# Fitting an antibody to a helical face of an Ohr peroxiredoxin

The binder covers a largely helical, highly charged surface, bordered by a short strand and a loop, on an Ohr family peroxiredoxin from Enterococcus faecium. It is an antibody Fv, with residues numbered sequentially along each chain. All structures and binding effects here are computed, not measured, and may be mistaken.

Target: IDRPGIHSEGTNPEQLFAAGYASCFNGAVQHMLEENNIESDSEVKARVSLFQLEDGGYRIGVVLEVSLPGLEKDQAEKIAEEAHAFCPYSKATRGNIDVEVTIVE

Starting design: VH: EVQLVESGGGLVQPGKSLKLSCEASGFTFSDDSMHWVRQAPGRGLESVAYISKDGSTIKYADAVKGRFTVSRDNAKNLLFLQMNILKSEDTAMYYCARQKQSKMYWGQGTMVTVSS VL: DIQMTQSPSSLPASLGDRVTINCQASQDIKELLNWYQQKPGKAPKLLIYYADSLADGVPSRFSGSGSGRDSSFTISSLESEDIGSYYCQQLYDTPTTFGPGTKLEIK

Co-folded model of the target and the binder:
Amino acid sequence: IDRPGIHSEGTNPEQLFAAGYASCFNGAVQHMLEENNIESDSEVKARVSLFQLEDGGYRIGVVLEVSLPGLEKDQAEKIAEEAHAFCPYSKATRGNIDVEVTIVE
Amino acid sequence: EVQLVESGGGLVQPGKSLKLSCEASGFTFSDDSMHWVRQAPGRGLESVAYISKDGSTIKYADAVKGRFTVSRDNAKNLLFLQMNILKSEDTAMYYCARQKQSKMYWGQGTMVTVSS
Amino acid sequence: DIQMTQSPSSLPASLGDRVTINCQASQDIKELLNWYQQKPGKAPKLLIYYADSLADGVPSRFSGSGSGRDSSFTISSLESEDIGSYYCQQLYDTPTTFGPGTKLEIK
């Protein structure tokens, strides 16, 4: 989907939100790994999209891309789901904006 | 608008087979794991089968192992449940359910009645 | 498989009452628990996910709480349309499993 208007040319508010969310989520991932007695490196990237609504307003959507190289795919997805339940940014956004969590290699 | 439409239910004799289908629309079917959940008349909800988004992980309830097979066709947005060697205790409403993270979305169900 | 229990199994209540339904898992399921309302002849309707988050379009009189093994579901002020059966569900492990249900009746 094309996003006219503000986009990747250095919009600071969306980038700051993405950085904060990714950092918080990575902390949640490490917390869940520890609770499950699993050791793995982790990396989280957040991509924030800006959408114009039919009424002219704007909303954001978020994709969290989680890398857990020490885990099989289904283990990684389980850890990411636990982190999504735990993470303060996830709790703050739940019910209001779309947040997708995906495992990347 | 997310839609899940089950079909293929009906009246069938014990020992026979039936194949249920679920047609999905309004979302990217291949991104989400899918479930079959059943409910016998007047009873609670019982998980029947689980299939991961790419089909690589499949789980069954003990009561149906070896008799039921779940599969999916991600190109056609279809989920299937092949039910073999049907028993009277398999009589239930069968629901197709989509799992996106912790959210579950349900179809309206298709009724399977196993009776002489 | 994770065993889920619910209490009470049947709950007669008056309009306007605050009602609470409890759910217990056989092991730690973190916050990965849903609550459903089911009307006769209808599919389950998701009310609460992640233990305490309201699903879209669900009135604020419904709420959930809990983590670990113990969770609860509350209707702050019972309305006539709230009659039905209520189920908890764990999504921590596959296969997902459900509580046996609580039948809520207006007396």

Each candidate is built from and compared with the working design, the best so far. Binder residues are marked heavy or light, and all others belong to the target.

## The helix bearing Glu77, Lys78 and Glu81

Does heavy Lys53→His + light Leu32→Arg + light Asp93→Ser make a weaker binder? Yes, a far weaker one, by prediction. In the starting design, heavy Lys53 forms a salt bridge with Glu77, light Asp93 forms one with Lys78, and light Leu32 rests against Glu81. Histidine and serine are poor replacements in ion pairs, but the candidate has no reliable pose to show which change matters.

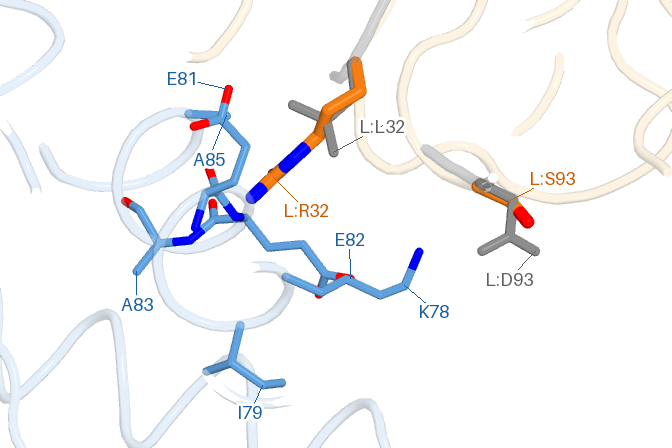
Light Leu32→Arg + light Asp93→Ser, overlaid on the earlier pose near Lys78, Glu81 and Glu82, with old side chains gray, new ones orange and target residues blue. Dashes in these pictures mark polar contacts in a single prediction; some don't hold up in repeat predictions, and the text doesn't count them.

Is heavy Thr57→Asp + light Glu31→Arg + light Leu32→Tyr better, worse or the same? Much worse in predicted binding, with no dependable placement. Heavy Thr57 grazes Asp74, so aspartate could bring like charges together. Light Glu31 pairs with Lys91, which arginine could repel, and tyrosine adds bulk beside Glu81.

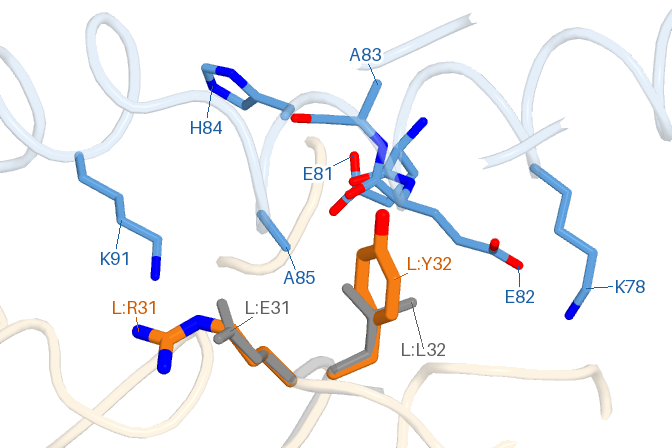
Light Leu32→Tyr + light Glu31→Arg, overlaid on the earlier pose near Glu81 and Lys91.

Which way does affinity move with heavy Gln101→Met + light Leu32→Tyr + light Tyr49→Val? Sharply downward, the model predicts, and the pose is again uncertain. Heavy Gln101 lies loosely by Glu81 and the target's strand, and methionine lacks its hydrogen-bonding amide. Valine shortens the framework side chain that leans on Arg94, while the leucine against Glu81 is again replaced. The starting design remains the working design.

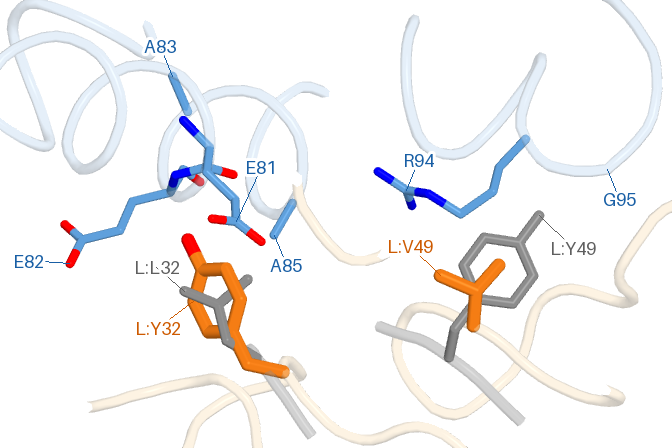
Light Leu32→Tyr + light Tyr49→Val near Glu81 and Arg94.

## The light chain over Asn36 and Glu82

Does heavy Thr57→Ser + light Glu31→Gly + light Tyr92→Arg help or hurt? It helps predicted binding, and this candidate becomes the working design. Light Tyr92 lay against Lys78 and Glu82, with a backbone hydrogen bond to Lys78. Arginine loses that bond and brings its charge near Lys78, but keeps the packing, forms a salt bridge with Glu82 and hydrogen-bonds to Asn36. Heavy Ser57 bonds to Asp74, which threonine only grazed, while light Gly31 gives up the Lys91 salt bridge.

Elsewhere, light Lys30 pairs with Glu35 and heavy Gln101 bonds to the backbone of target Val101, though some contact with Glu81 is lost. The new polar partnerships plausibly outweigh the losses, but no single substitution can take the credit.

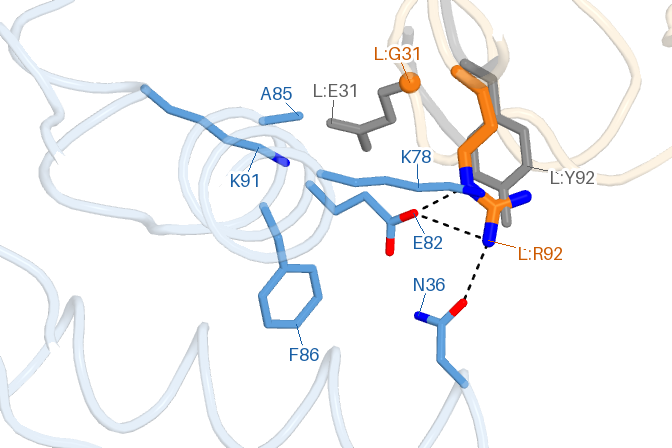
Light Tyr92→Arg + light Glu31→Gly near Asn36, Lys78, Glu82 and Lys91.

Would heavy Asp54→Phe + light Leu32→Pro + light Arg92→Met weaken binding? Yes, greatly, according to the model, which cannot place the candidate with confidence. Methionine cannot reproduce arginine's bonds to Asn36 and Glu82, and proline may distort the loop where leucine now meets Glu82. Heavy Asp54 by now only brushes Lys73, so it has little contact to lose.

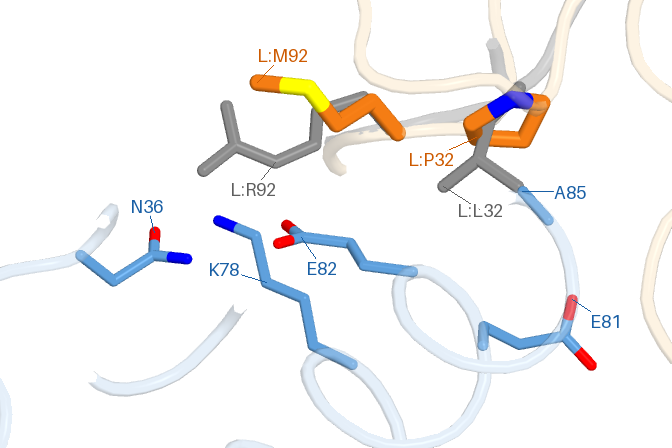
Light Arg92→Met + light Leu32→Pro, overlaid on the earlier pose near Asn36, Glu81 and Glu82.

## From Glu81 to the Arg94 loop

How does heavy Ser102→Thr + light Tyr50→Ile + light Ser53→Asn compare with the working design? It is predicted to bind far worse and has no convincing pose. Light Tyr50 hydrogen-bonds to Glu81 and lies against His84, Ala85 and Arg94, whereas isoleucine offers neither a hydroxyl nor a flat ring. The other substitutions enlarge serines that touch the target, heavy Ser102 at Glu81 and light Ser53 at Arg94.

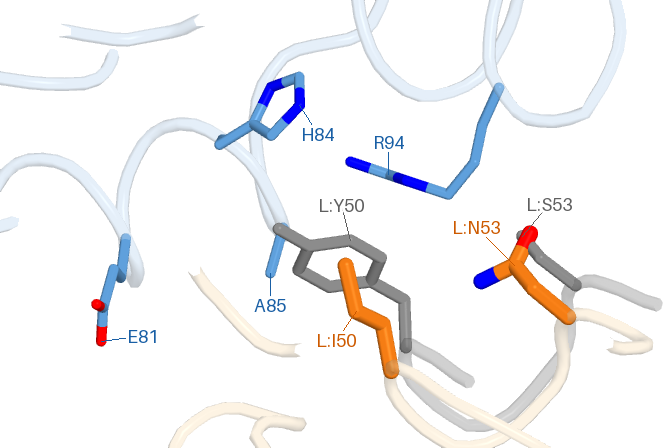
Light Tyr50→Ile + light Ser53→Asn near Glu81, His84, Ala85 and Arg94.

Where does affinity go with heavy Ser57→Ala + light Leu32→Phe + light Tyr50→Phe? Steeply down, as modelled, with no trustworthy pose. The substitutions look conservative, yet they strip the hydroxyls from heavy Ser57 and light Tyr50, the partners of Asp74 and Glu81. Phenylalanine at light 32 also adds bulk by Glu82, so the hydroxyls cannot be singled out.

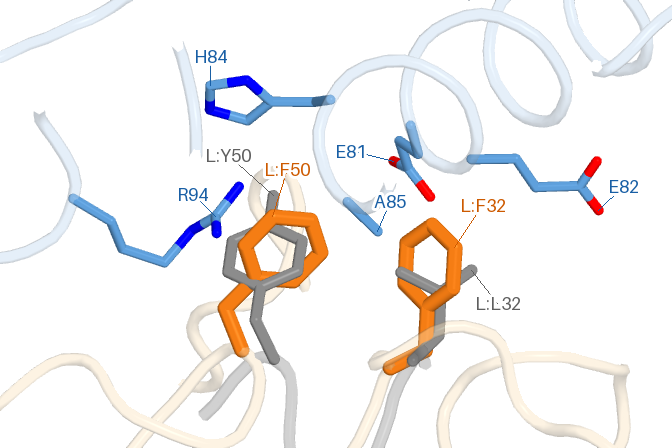
Light Tyr50→Phe + light Leu32→Phe near Glu81, Glu82, His84 and Arg94.

Is heavy Gln101→Asn + light Gly31→Met + light Leu32→Gln a help or a hindrance? A severe hindrance to predicted binding, leaving the placement unresolved. Heavy Gln101 packs against Glu81 and reaches the backbone of target Val101, where the shorter asparagine may fall short. Methionine adds a side chain at a position with no lasting contact, and glutamine makes the surface against Glu82 polar.

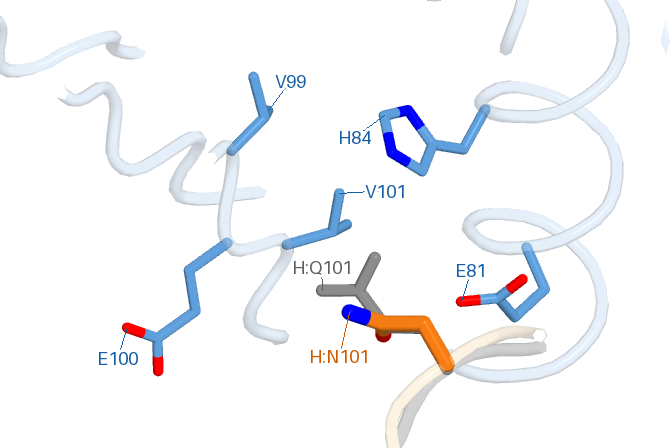
Heavy Gln101→Asn, overlaid on the earlier pose near target Glu81 and Val101.

Does light Ile29→Val + light Tyr49→Asp + light Asp93→Gly make a weaker binder? No, a stronger one, by prediction, and it becomes the working design. Light 29 has no lasting target contact before or after. Light Asp49 gives up tyrosine's packing on Arg94, and light Gly93 merely brushes Lys78 where aspartate formed a salt bridge.

The gains appear elsewhere: heavy Tyr50 hydrogen-bonds to Asp74, heavy Gln101 to Glu81, and the light Leu91 backbone to Lys78. Unfavorable pairings also ease, between light Arg92 and Lys78 and between light Asp28 and Glu35. Smaller side chains may let the binder settle differently, though that is an inference.

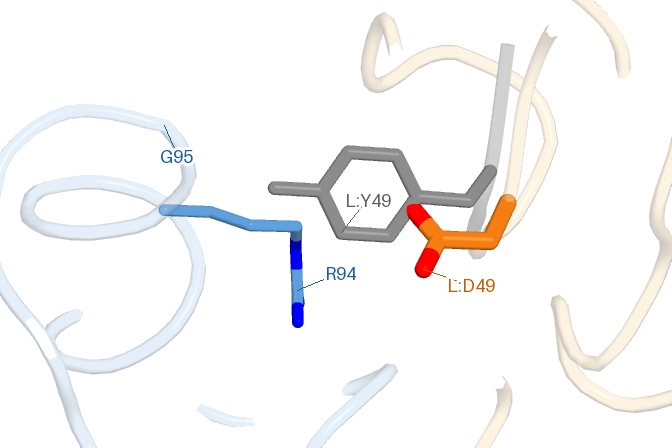
Light Tyr49→Asp near Arg94 and Gly95.

## The Glu35 and Asp74 flanks

Is light Lys30→Tyr + light Gly31→Ile + light Arg92→Asn better, worse or unchanged? Far worse in computed binding, without a credible pose. Light Lys30 pairs with Glu35 and light Arg92 with Glu82, so the candidate removes both positive charges from this acidic patch. Isoleucine may also crowd Ala85, which glycine just touches.

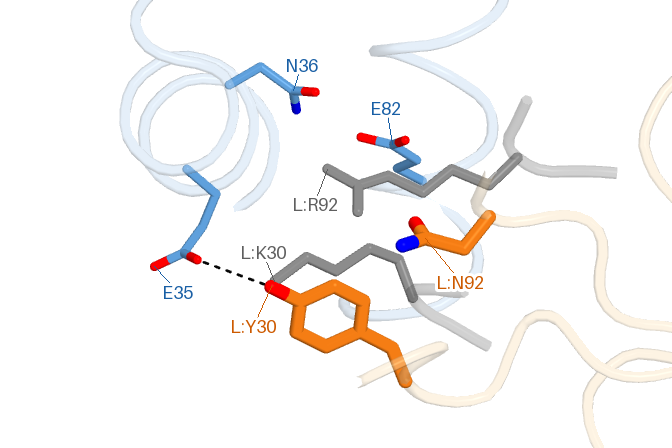
Light Arg92→Asn + light Lys30→Tyr near Glu35, Asn36 and Glu82.

In which direction does heavy Tyr50→Ser + heavy Ser57→Lys + light Gly93→Leu take affinity? Downward, in the prediction. Heavy Lys57 exchanges serine's hydrogen bond for salt bridges with Glu72 and Asp74, but heavy Ser50 loses tyrosine's bond and packing at Asp74. Light Leu93 only skims Lys78, as glycine did, and the light Leu91 backbone bond disappears. The added ion pairs apparently do not repay these losses.

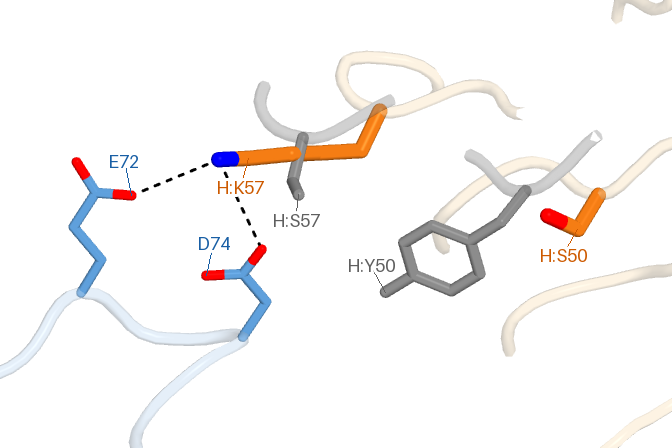
Heavy Ser57→Lys + heavy Tyr50→Ser near Glu72 and Asp74.

Does heavy Ser52→Ala + light Lys30→Asp + light Tyr50→Trp help or hurt? It is expected to hurt badly, and no firm pose emerges. Aspartate puts a negative charge where lysine paired with Glu35 and lay against Glu82. Tryptophan is aromatic but larger than tyrosine, and lacks its hydroxyl for Glu81. Heavy Ser52 has only a glancing contact with Asp74 to lose.

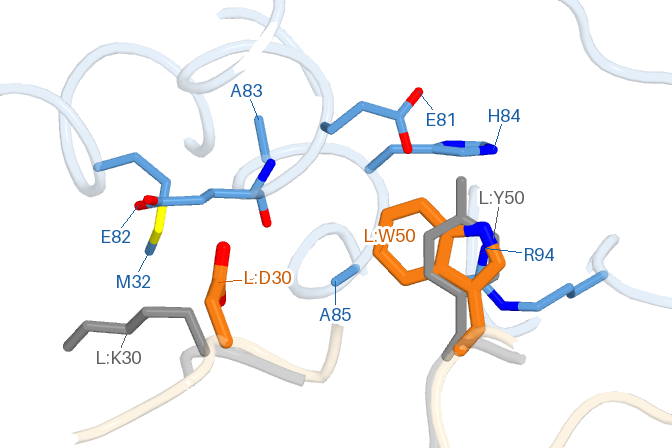
Light Tyr50→Trp + light Lys30→Asp, overlaid on the earlier pose near Glu81, Glu82, His84 and Arg94.

## Both chains along the main helix

Might heavy Gln101→Tyr + light Leu33→Val + light Thr94→Glu weaken binding? Yes, the predicted drop is large. Heavy Tyr101 loses glutamine's hydrogen bond to Glu81 but still packs there, and it also packs against target Val101 and bonds to its backbone. Heavy Ser102 gains a backbone bond to Glu81. Light 33 stays out of steady contact and light 94 still only grazes Lys78, so the contacts do not explain so large a fall.

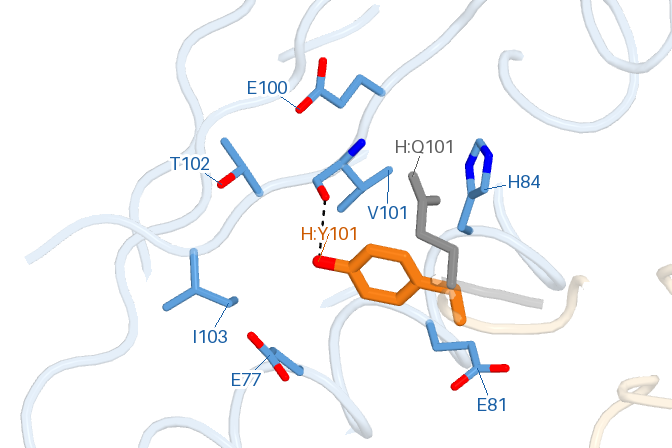
Heavy Gln101→Tyr near target Glu81, His84 and Val101.

Is heavy Tyr50→Asn + light Ser53→Asp + light Thr94→Tyr better, worse or the same? Worse, the model predicts. Heavy Asn50 loses tyrosine's hold on Asp74, and the bonds from heavy Gln101 to Glu81 and light Leu91 to Lys78 also vanish. Light Asp53 rests on Arg94 as serine did, forming no salt bridge despite the opposite charges. Light Tyr94 loses threonine's faint touch on Lys78.

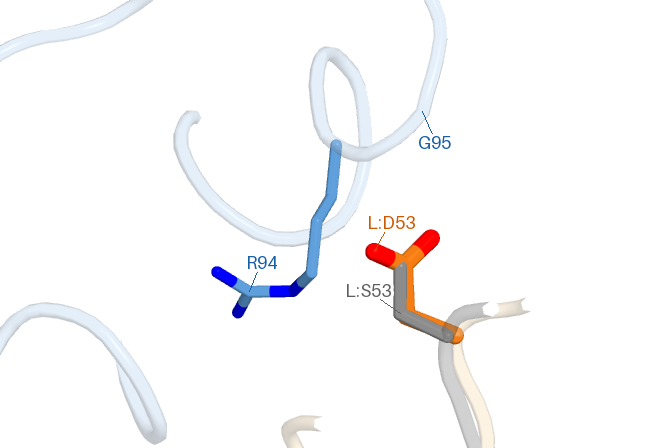
Light Ser53→Asp near Arg94 and Gly95.

Which way does affinity shift with heavy Tyr50→His + light Lys30→Leu + light Ser53→Asp? Far downward, as computed. Histidine also fails to hold Asp74, and light Asp53 again simply rests on Arg94. Light Leu30 keeps the packing on Glu82 but cannot pair with Glu35. Both heavy Gln101 and light Tyr50 lose their bonds to Glu81, suggesting that changes on the flanks can loosen the center.

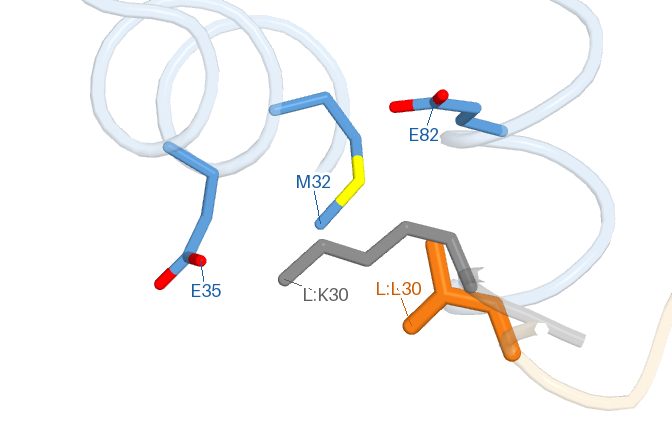
Light Lys30→Leu near Met32, Glu35 and Glu82 of the target.

Does heavy Ser57→His + light Leu91→Val + light Arg92→Phe help or harm? It does great harm to predicted binding. Heavy His57 keeps a bond to Asp74 and adds packing, but heavy Tyr50 loses its own bond there, as does heavy Gln101 at Glu81. The backbone bond to Lys78 passes from light 91 to light Phe92. That ring packs against Lys78 and Glu82 yet cannot replace arginine's bonds to Asn36 and Glu82, a likely part of the cost.

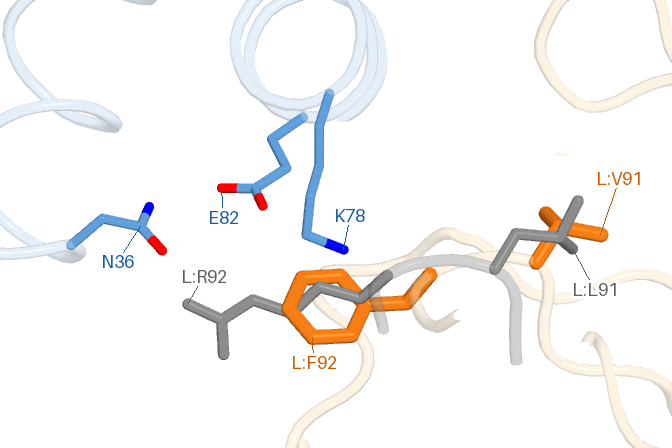
Light Arg92→Phe + light Leu91→Val near Asn36, Lys78 and Glu82.

Does heavy Tyr50→Asn + light Leu32→Tyr + light Tyr50→Asn give a weaker binder? Yes, much weaker by prediction, with no reliable pose. The candidate removes the ring at Asp74 and the ring spanning His84, Ala85 and Arg94, and it enlarges the leucine lying against Glu81 and Glu82.

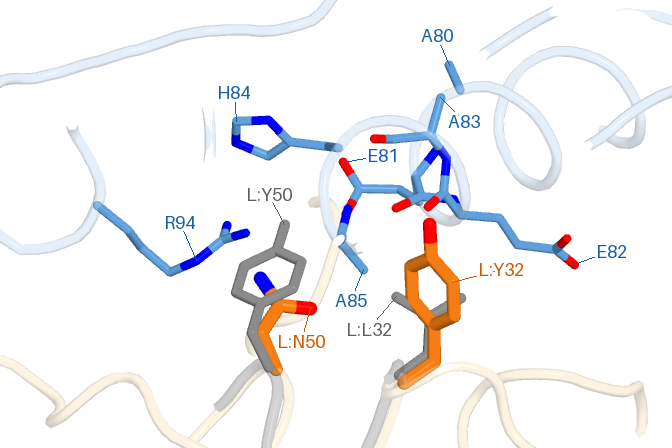
Light Leu32→Tyr + light Tyr50→Asn, overlaid on the earlier pose near Glu81, Glu82, His84 and Arg94.

## What this target wants

The best design overall carries heavy Thr57→Ser + light Ile29→Val + light Glu31→Gly + light Tyr49→Asp + light Tyr92→Arg + light Asp93→Gly. It is predicted to bind far better than the start, and its modelled interface is moderately confident.

Final design: VH: EVQLVESGGGLVQPGKSLKLSCEASGFTFSDDSMHWVRQAPGRGLESVAYISKDGSSIKYADAVKGRFTVSRDNAKNLLFLQMNILKSEDTAMYYCARQKQSKMYWGQGTMVTVSS VL: DIQMTQSPSSLPASLGDRVTINCQASQDVKGLLNWYQQKPGKAPKLLIDYADSLADGVPSRFSGSGSGRDSSFTISSLESEDIGSYYCQQLRGTPTTFGPGTKLEIK

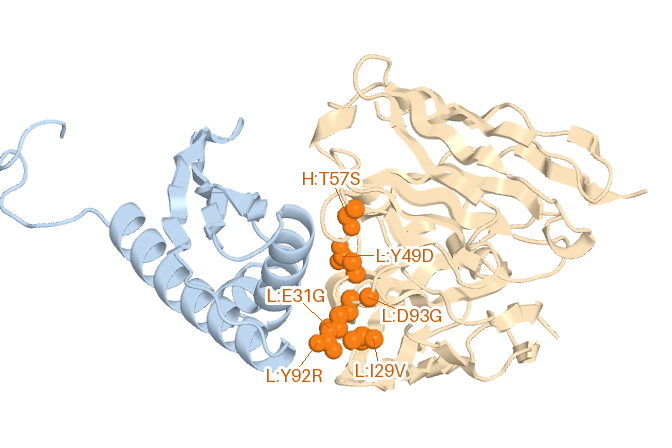
The final complex, with the target pale blue, the binder pale orange and side chains that differ from the start as orange spheres.

The predictions favor positive side chains facing the target's glutamates: light Lys30 at Glu35, light Arg92 at Glu82 and Asn36, and heavy Lys53 at Glu77, despite nearby Lys73. They also favor neutral hydrogen-bond donors, with heavy Tyr50 and heavy Ser57 at Asp74, and heavy Gln101 and light Tyr50 at Glu81. The light Tyr50 ring covers His84, Ala85 and Arg94, light Ser53 rests on Arg94, and the light Leu91 backbone holds Lys78.

At light 32 the predictions favor leucine against Glu81 and Glu82, since every candidate that replaces it, or light Tyr50, lacks a reliable pose. Glycine is accepted at light 31 and 93, even at the price of salt bridges to target lysines. Because substitutions always come in groups, these preferences are inferred. The predictions argue against replacing either Tyr50 or heavy Gln101, removing the positive charge at light 30 or 92, and trading established hydrogen bonds for extra bulk or ion pairs.